Substitutions in a minibinder against a bacterial phosphatase family protein

The target was a bacterial protein of the low molecular weight phosphatase family.

Target sequence: MKTVLFLCSGNYYRSRFAEEYFNHLAREQECDWRAESRGLVADRPNGNVGPMSPLAQAALRAQGIATPAAPRAPQQVTAGELATATVVIALKEAEHRPMLARRFPEYEDEVVYWTVHDLDVATADQVLPALAGAVAELLAQLCRADQGVNKDLTPAKHLLNNSAAQ

Starting binder sequence: MFSDYRRTFREIKRELSKDGDIPKNPIPVTASMIVKQFRRNRGAKEVVFLVGGKRVVVRNRRDFRRLLREVRRELRRQQ

Structure prediction before any mutation:
Amino acid sequence: MKTVLFLCSGNYYRSRFAEEYFNHLAREQECDWRAESRGLVADRPNGNVGPMSPLAQAALRAQGIATPAAPRAPQQVTAGELATATVVIALKEAEHRPMLARRFPEYEDEVVYWTVHDLDVATADQVLPALAGAVAELLAQLCRADQGVNKDLTPAKHLLNNSAAQ
Amino acid sequence: MFSDYRRTFREIKRELSKDGDIPKNPIPVTASMIVKQFRRNRGAKEVVFLVGGKRVVVRNRRDFRRLLREVRRELRRQQ
Repeated sequence: MKTVLFLCSGNYYRSRFAEEYFNHLAREQECDWRAESRGLVADRPNGNVGPMSPLAQAALRAQGIATPAAPRAPQQVTAGELATATVVIALKEAEHRPMLARRFPEYEDEVVYWTVHDLDVATADQVLPALAGAVAELLAQLCRADQGVNKDLTPAKHLLNNSAAQ
Repeated sequence: MFSDYRRTFREIKRELSKDGDIPKNPIPVTASMIVKQFRRNRGAKEVVFLVGGKRVVVRNRRDFRRLLREVRRELRRQQ
């Protein structure tokens, strides 16, 4: 299972929507990808109420996407998760690159950066459609890559260098 | 083979961007996945990639350049 890791600051709003929307689309298209999300600064007080933004939950419901009745709390990203994910996407470069530079400098220049605004400069009616479009385009790219690569192969484990190094 | 993955990531993006016939949007994600394969196999004598159903074995810089040629070809084919 290949993974996308979406990052925002608090793992409360933008990255939570991206995760759920990606997974919805991946299920609909039977694409062998899964998204997770984390926060770059989710380990500090920030004034957020509840485990997940009501705006993100409402937007997902409006798309017909079920979310858990008791959503998980925001989670701080670890170095292990940055290393393990197949693709790591930070949703707003101007905001998230400095956070990565401070906490995970080895990843600052190899994370994929998007330019999805937060509510400080745009409304939810602007932010979530832009984010949804970017997520859909990403999934289309990843599904195309799988179709071009995997038709003749079964397990990814046969491609590990250790099996070829003998 | 590679010890500076930040430099390698930038190099891959640059090399894939040189071909005007390849769409720009898939390049950052593609470069990220290539670097991750090298990072996951740090210390190995060779790293194997699957590009468009073709096995590409990378042992040195020459093989790495061949990998990037195969990736460019595959990105062009997929558009």

All structures and binding effects described here were inferred by computation, not observed in experiments.

The first design changed binder valine 35 to alanine and valine 47 to leucine, and was predicted to be a worse binder than the start. Ala35 lost a marginal contact with target Glu110, while Leu47 only grazed target Pro155. Binder Lys36 gained packing and a salt bridge with Glu110, so the contacts did not readily explain the decline.

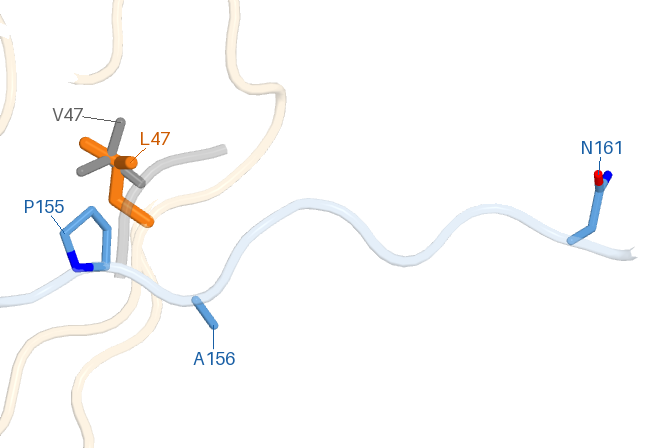
Valine 47 to leucine near target Pro155, Ala156 and Asn161, with the old side chain in gray, the new one in orange and target residues in blue. Only one of the repeated predictions is pictured each time, with dashes for its possible hydrogen bonds; a bond that most other predictions lack is treated as absent in the text.

Changing valine 48 to threonine gave predicted binding indistinguishable from the start, still the best design so far. This strand position traded a faint contact with target Leu159 for one with Lys157 as the binder shifted. It seemed peripheral enough to tolerate a polar group of similar size, and the substitution was not kept.

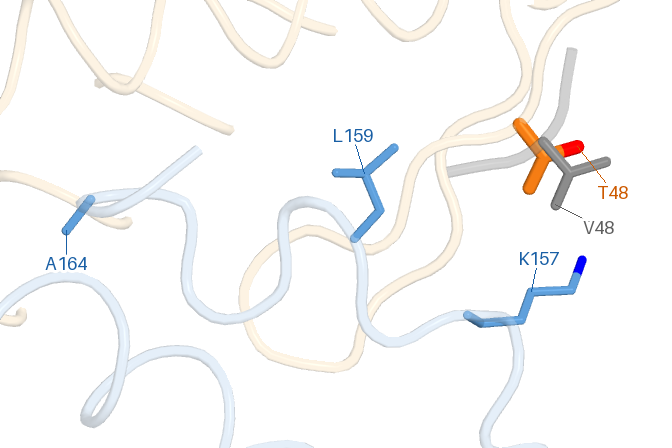
Valine 48 to threonine, with target Lys157, Leu159 and Ala164.

For serine 32 to tyrosine with arginine 40 to serine, the prediction was far worse binding, with no reliable placement on the target. In the binder's second helix, Ser32 had lain close to target Glu110 and Val112, and Arg40 had hydrogen-bonded to the backbone of target Thr84. A bulky ring may not have fitted, or the short serine may have failed to reach that backbone.

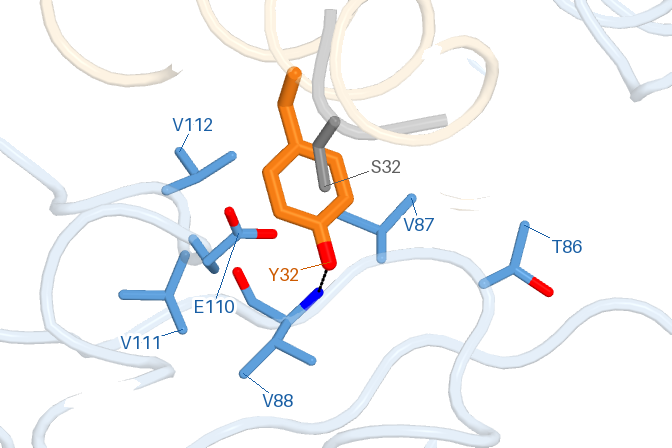
Serine 32 to tyrosine, with target Thr86, Val87, Glu110 and Val112.

The pair proline 26 to alanine and leucine 50 to glutamate outperformed the starting design in predicted binding. Ala26, in the second helix, kept the backbone hydrogen bond to target Gln141 but lost proline's packing there. On the strand, Glu50 gave up faint contacts with target Val149 and Leu153. The binder shifted, and no new contact explained the gain. Both substitutions were carried forward.

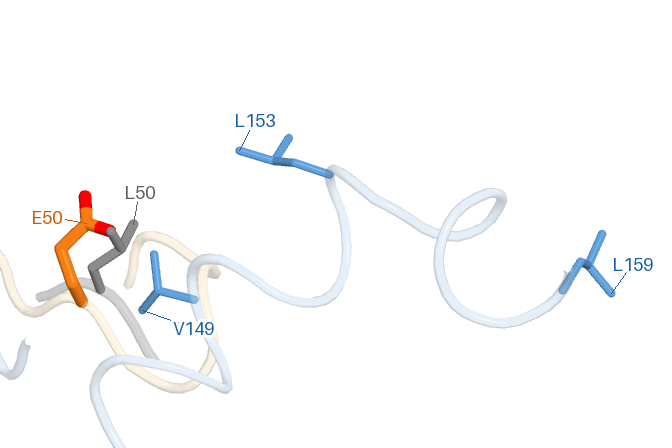
Leucine 50 to glutamate, with target Val149, Leu153 and Leu159.

Following phenylalanine 9 to lysine, the modelled complex was more stable, and this became the best design so far. In the first helix, Phe9 had rested against target Asp109 and Glu110, whereas Lys9 hydrogen-bonded to the backbone of Asp109 and Val111. A positive amine probably suited this acidic patch and its carbonyls better than a hydrophobic ring did. As the binder shifted, its Arg6 gained a salt bridge to target Glu108, although its Arg10 lost one to Asp109 and its Pro28 and Val29 stopped packing on target Val112.

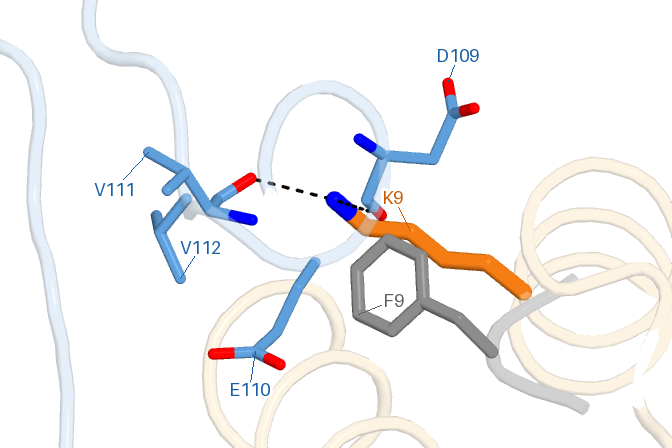
Phenylalanine 9 to lysine, with target Asp109, Glu110, Val111 and Val112.

The design with arginine 39 to lysine and valine 48 to glutamate was expected to bind less tightly than the best design so far. Lys39, in the second helix, preserved the salt bridge to target Glu110 and the hydrogen bond to the Glu106 backbone, but lost arginine's packing against Glu106 and Tyr107. Glu48 lost the packing that valine had by then made on target Ala165. Arginine's broad, flat tip may have mattered beyond its charge, though either substitution could have been responsible.

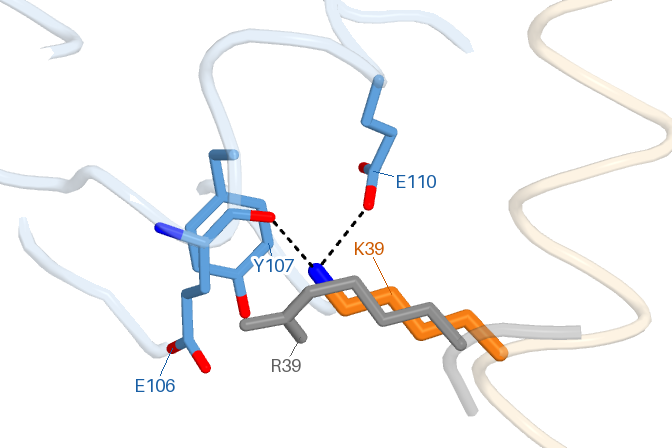
Arginine 39 to lysine, with target Glu106, Tyr107 and Glu110.

Arginine 39 to glutamate, made alone, probably produced a far worse binder. The salt bridge, hydrogen bond and packing at this position all disappeared, and a negative charge now sat near target Glu110. The binder shifted, and its Arg6 also lost the salt bridge to target Glu108. Repulsion in place of attraction was a likely cause, and Arg39 was retained.

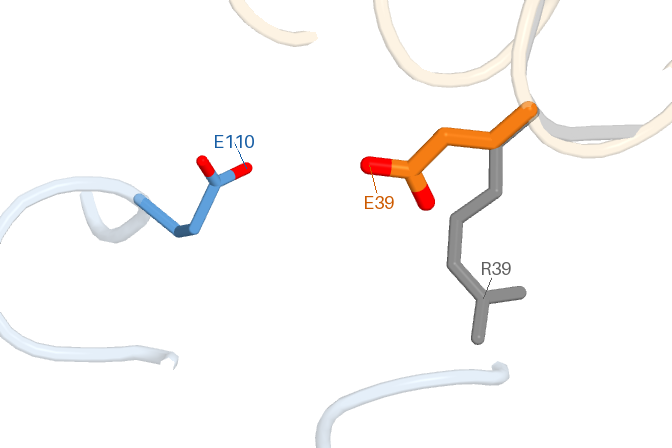
Arginine 39 to glutamate near target Glu110, with the old binder laid onto the new pose.

With glutamate 50 to serine and glutamine 78 to phenylalanine, predicted binding was much looser than in the best design so far. Position 50 exchanged one set of faint target contacts for another. In the third helix, Phe78 packed on target Arg144 as well as Ala145, which glutamine had already reached. That extra packing came with a shift in which binder Arg6 lost its salt bridge to target Glu108 and binder Val35 left Glu110, possibly outweighing the local gain.

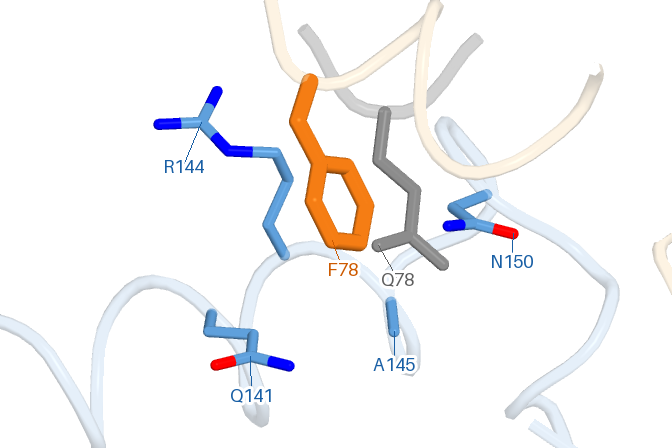
Glutamine 78 to phenylalanine, with target Gln141, Arg144, Ala145 and Asn150.

For arginine 6 to threonine with glutamate 50 to aspartate, the prediction was essentially no difference. Thr6 gave up salt bridges to target Glu108 and Asp109, but still packed on Asp109, hydrogen-bonded to it, and removed a positive charge from beside target Arg97. Asp50 packed on target Asn161, and their backbones formed a hydrogen bond. Gains and losses may have balanced, and neither substitution was kept.

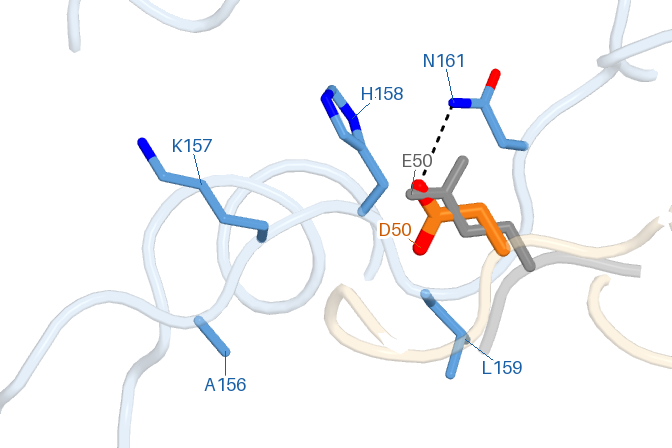
Glutamate 50 to aspartate, with target Lys157, His158, Leu159 and Asn161.

The pair arginine 6 to glutamate and valine 51 to isoleucine fell short of the best design so far in predicted binding. Glu6 still packed on target Asp109, but like charges now faced each other where there had been a salt bridge. Position 51, on the strand, had no lasting target contact with either side chain. The charge reversal was therefore the likelier cause, though it was not tested alone.

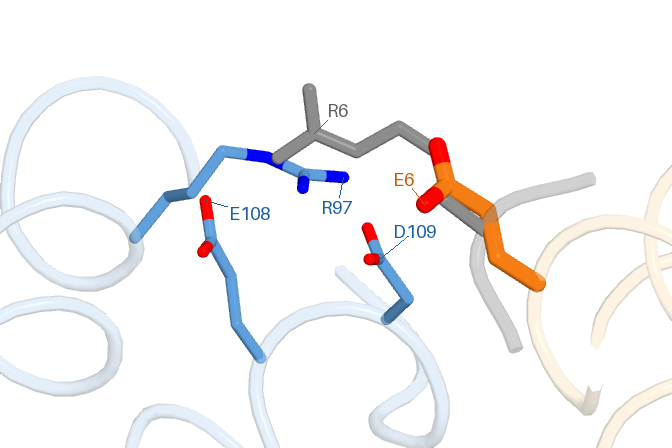
Arginine 6 to glutamate, with target Arg97, Glu108 and Asp109.

Following threonine 30 to glycine and isoleucine 34 to glutamine, the modelled complex was far less stable and had no dependable arrangement. Thr30 had only brushed target Gln141, and Ile34 had made no consistent target contact, so lost contacts explained little. Both lay in the second helix. Glycine tends to weaken helices, and a polar replacement for isoleucine might have disturbed the binder's own packing.

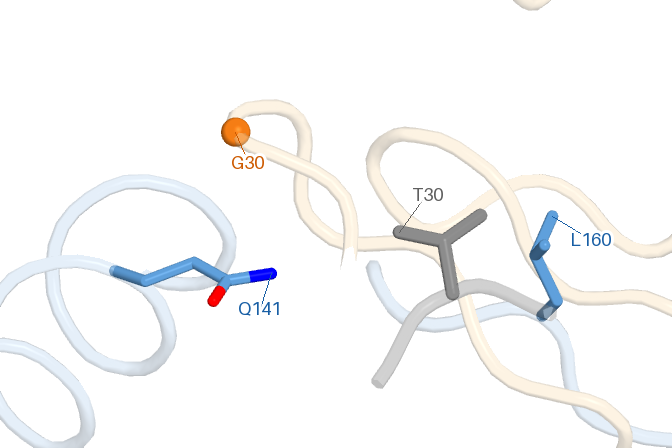
Threonine 30 to glycine, laid onto the earlier design's pose, with target Gln141 and Leu160.

The design with valine 29 to alanine and phenylalanine 49 to methionine was expected to bind much less tightly, and could not be placed with confidence. Val29, in the second helix, had packed on target Val87, a hydrophobic contact that alanine may have been too small to maintain. Phe49 had no steady contact with the target at this stage, but could have supported the binder's fold from its strand.

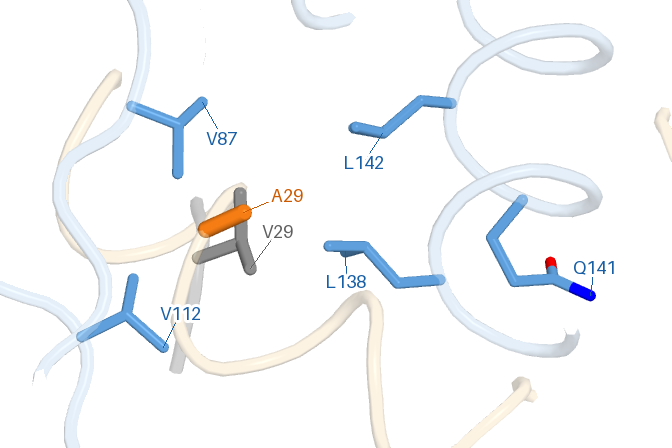
Valine 29 to alanine, with target Val87, Val112, Leu138 and Gln141.

Asparagine 25 to methionine with arginine 61 to glutamate probably made a better binder. Asn25, in the second helix, had hydrogen-bonded to target Glu137. Met25 instead packed against target Trp114, Ala134, Glu137 and Leu138, a largely hydrophobic surface well suited to a flexible nonpolar chain. Position 61, in the third helix, had no lasting target contact before or after. Methionine was thus the more plausible source of the gain, though it was not isolated, and both substitutions were carried forward.

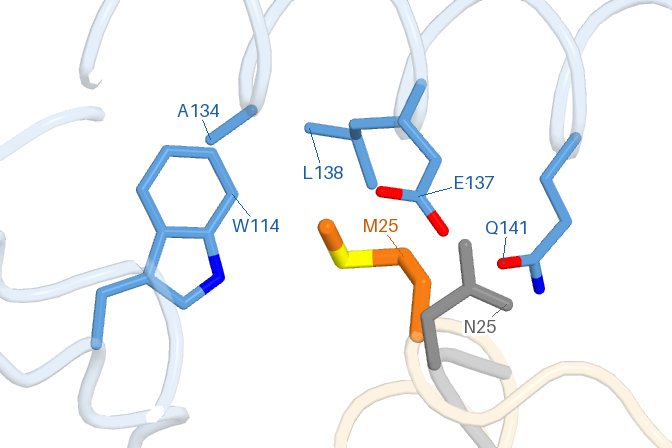
Asparagine 25 to methionine, with target Trp114, Ala134, Glu137 and Leu138.

With methionine 25 to tyrosine and arginine 39 to tyrosine, predicted binding was far looser than in the best design so far, and no credible complex emerged. The substitutions removed both the methionine lying against target Trp114 and Leu138 and the arginine that paired with target Glu110 and hydrogen-bonded to Tyr107. Tyrosine is stiffer and bulkier than methionine and lacks arginine's charge, so either site could have suffered.

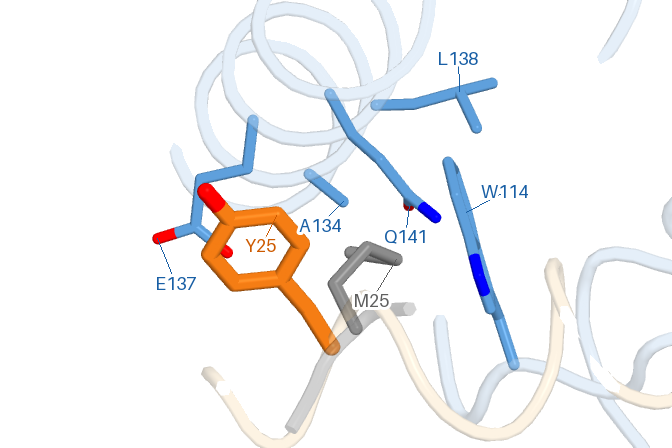
Methionine 25 to tyrosine, with target Trp114, Ala134, Glu137 and Leu138.

For glycine 53 to alanine, the prediction was no real difference. This binder loop position lost only a glancing contact with target Asp152, which apparently contributed little. The best design so far was unchanged.

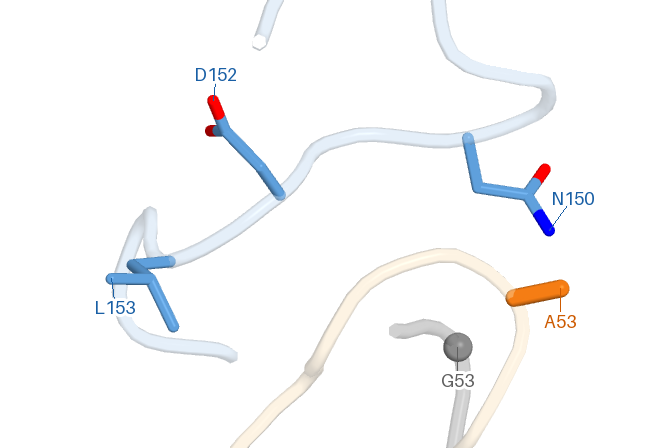
Glycine 53 to alanine, with target Asn150, Asp152 and Leu153.

The pair valine 29 to proline and isoleucine 34 to valine fell far below the best design so far in predicted binding, leaving the binder's position uncertain. Val29 had packed on target Val87, and Ile34 had just reached target Leu160. Proline can distort a helix, and the smaller valine may have loosened packing around position 34. Each position had also been changed in an earlier unfavorable pair, but neither was tested alone.

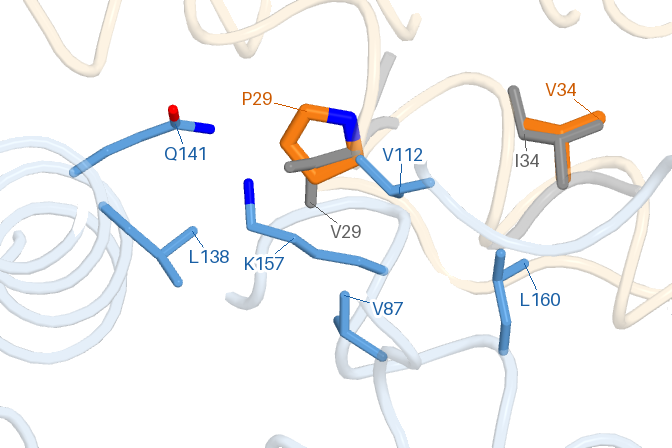
Valine 29 to proline and isoleucine 34 to valine, laid onto the earlier design's pose, with target Val87, Val112, Leu138 and Leu160.

Following proline 28 to isoleucine and threonine 30 to serine, the modelled complex was much less stable, and the binder sat differently on the target. Pro28 had grazed target Val112, and Ile28 made only faint contacts with Thr86, Val87 and Val112. Ser30 gained a hydrogen bond to target Asn150, but this apparently did not make up for leaving the earlier arrangement.

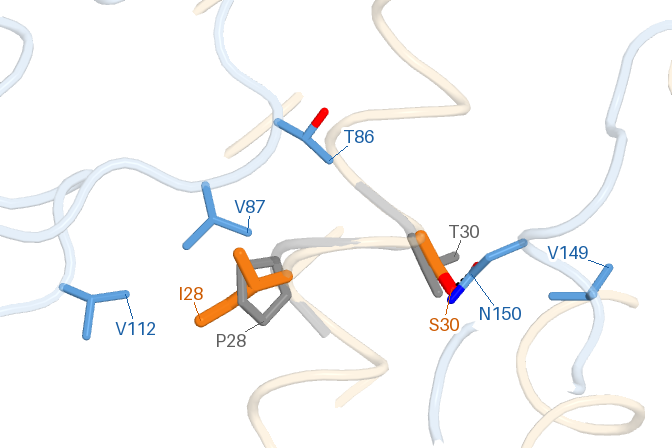
Threonine 30 to serine and proline 28 to isoleucine, with the old binder laid onto the new pose and target Thr86, Val87, Val112 and Asn150.

The design with arginine 6 to phenylalanine and glutamate 74 to aspartate was expected to bind far less tightly than the best design so far. Phe6 lost the salt bridges to target Glu108 and Asp109 and, unlike the earlier threonine, made no replacement contact. Position 74, in the third helix, had no steady target contact either way. As the binder shifted, its Lys9 lost the hydrogen bond to the Asp109 backbone and its Met25 left target Trp114 and Ala134, suggesting that the damage spread across the interface.

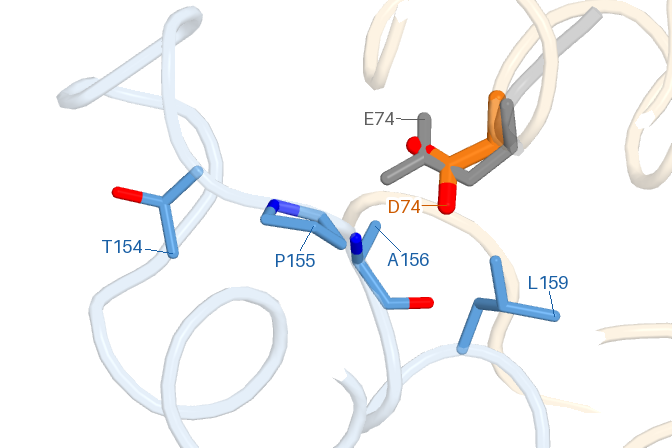
Glutamate 74 to aspartate, with target Thr154, Pro155, Ala156 and Leu159.

The best design overall combined phenylalanine 9 to lysine, asparagine 25 to methionine, proline 26 to alanine, leucine 50 to glutamate and arginine 61 to glutamate. It was predicted to bind far better than the start, with a confidently modelled interface.

Final binder sequence: MFSDYRRTKREIKRELSKDGDIPKMAIPVTASMIVKQFRRNRGAKEVVFEVGGKRVVVRNERDFRRLLREVRRELRRQQ

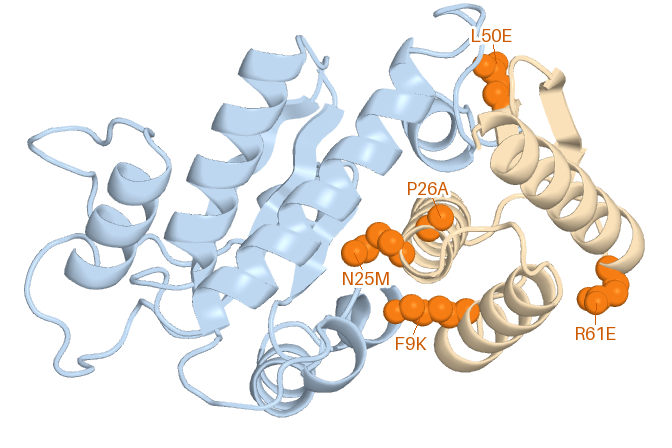
The final complex, with the target in pale blue, the binder in pale orange and side chains that differ from the start as orange spheres.

The predictions favored positive, hydrogen-bonding side chains facing the target's acidic stretch from Glu106 to Glu110. Lysine at binder position 9 and arginine at 39 had the clearest support, each from a single substitution. Position 6 accommodated arginine or, in one paired change, threonine, both interacting with target Asp109. Binder Lys36 also paired with Glu110 and, along with binder Arg40, hydrogen-bonded to the target backbone around Ala83.

Elsewhere, the predictions favored moderately sized nonpolar side chains: binder Met25 against target Trp114, Ala134 and Leu138, and binder Val29 and Met33 against target Val87. Binder Ala26, Phe49 and Gln78 added packing on target Gln141, Leu160 and Ala145, respectively, while a small serine at binder position 32 hydrogen-bonded to the Glu110 backbone.

The predictions argued most directly against a negative charge at binder position 39. On the weaker evidence of paired substitutions, they also disfavored glutamate at 6, aromatic rings at 6, 25, 32, 39 or 78, and changes that risked unsettling the second helix at 28, 29, 30 and 34.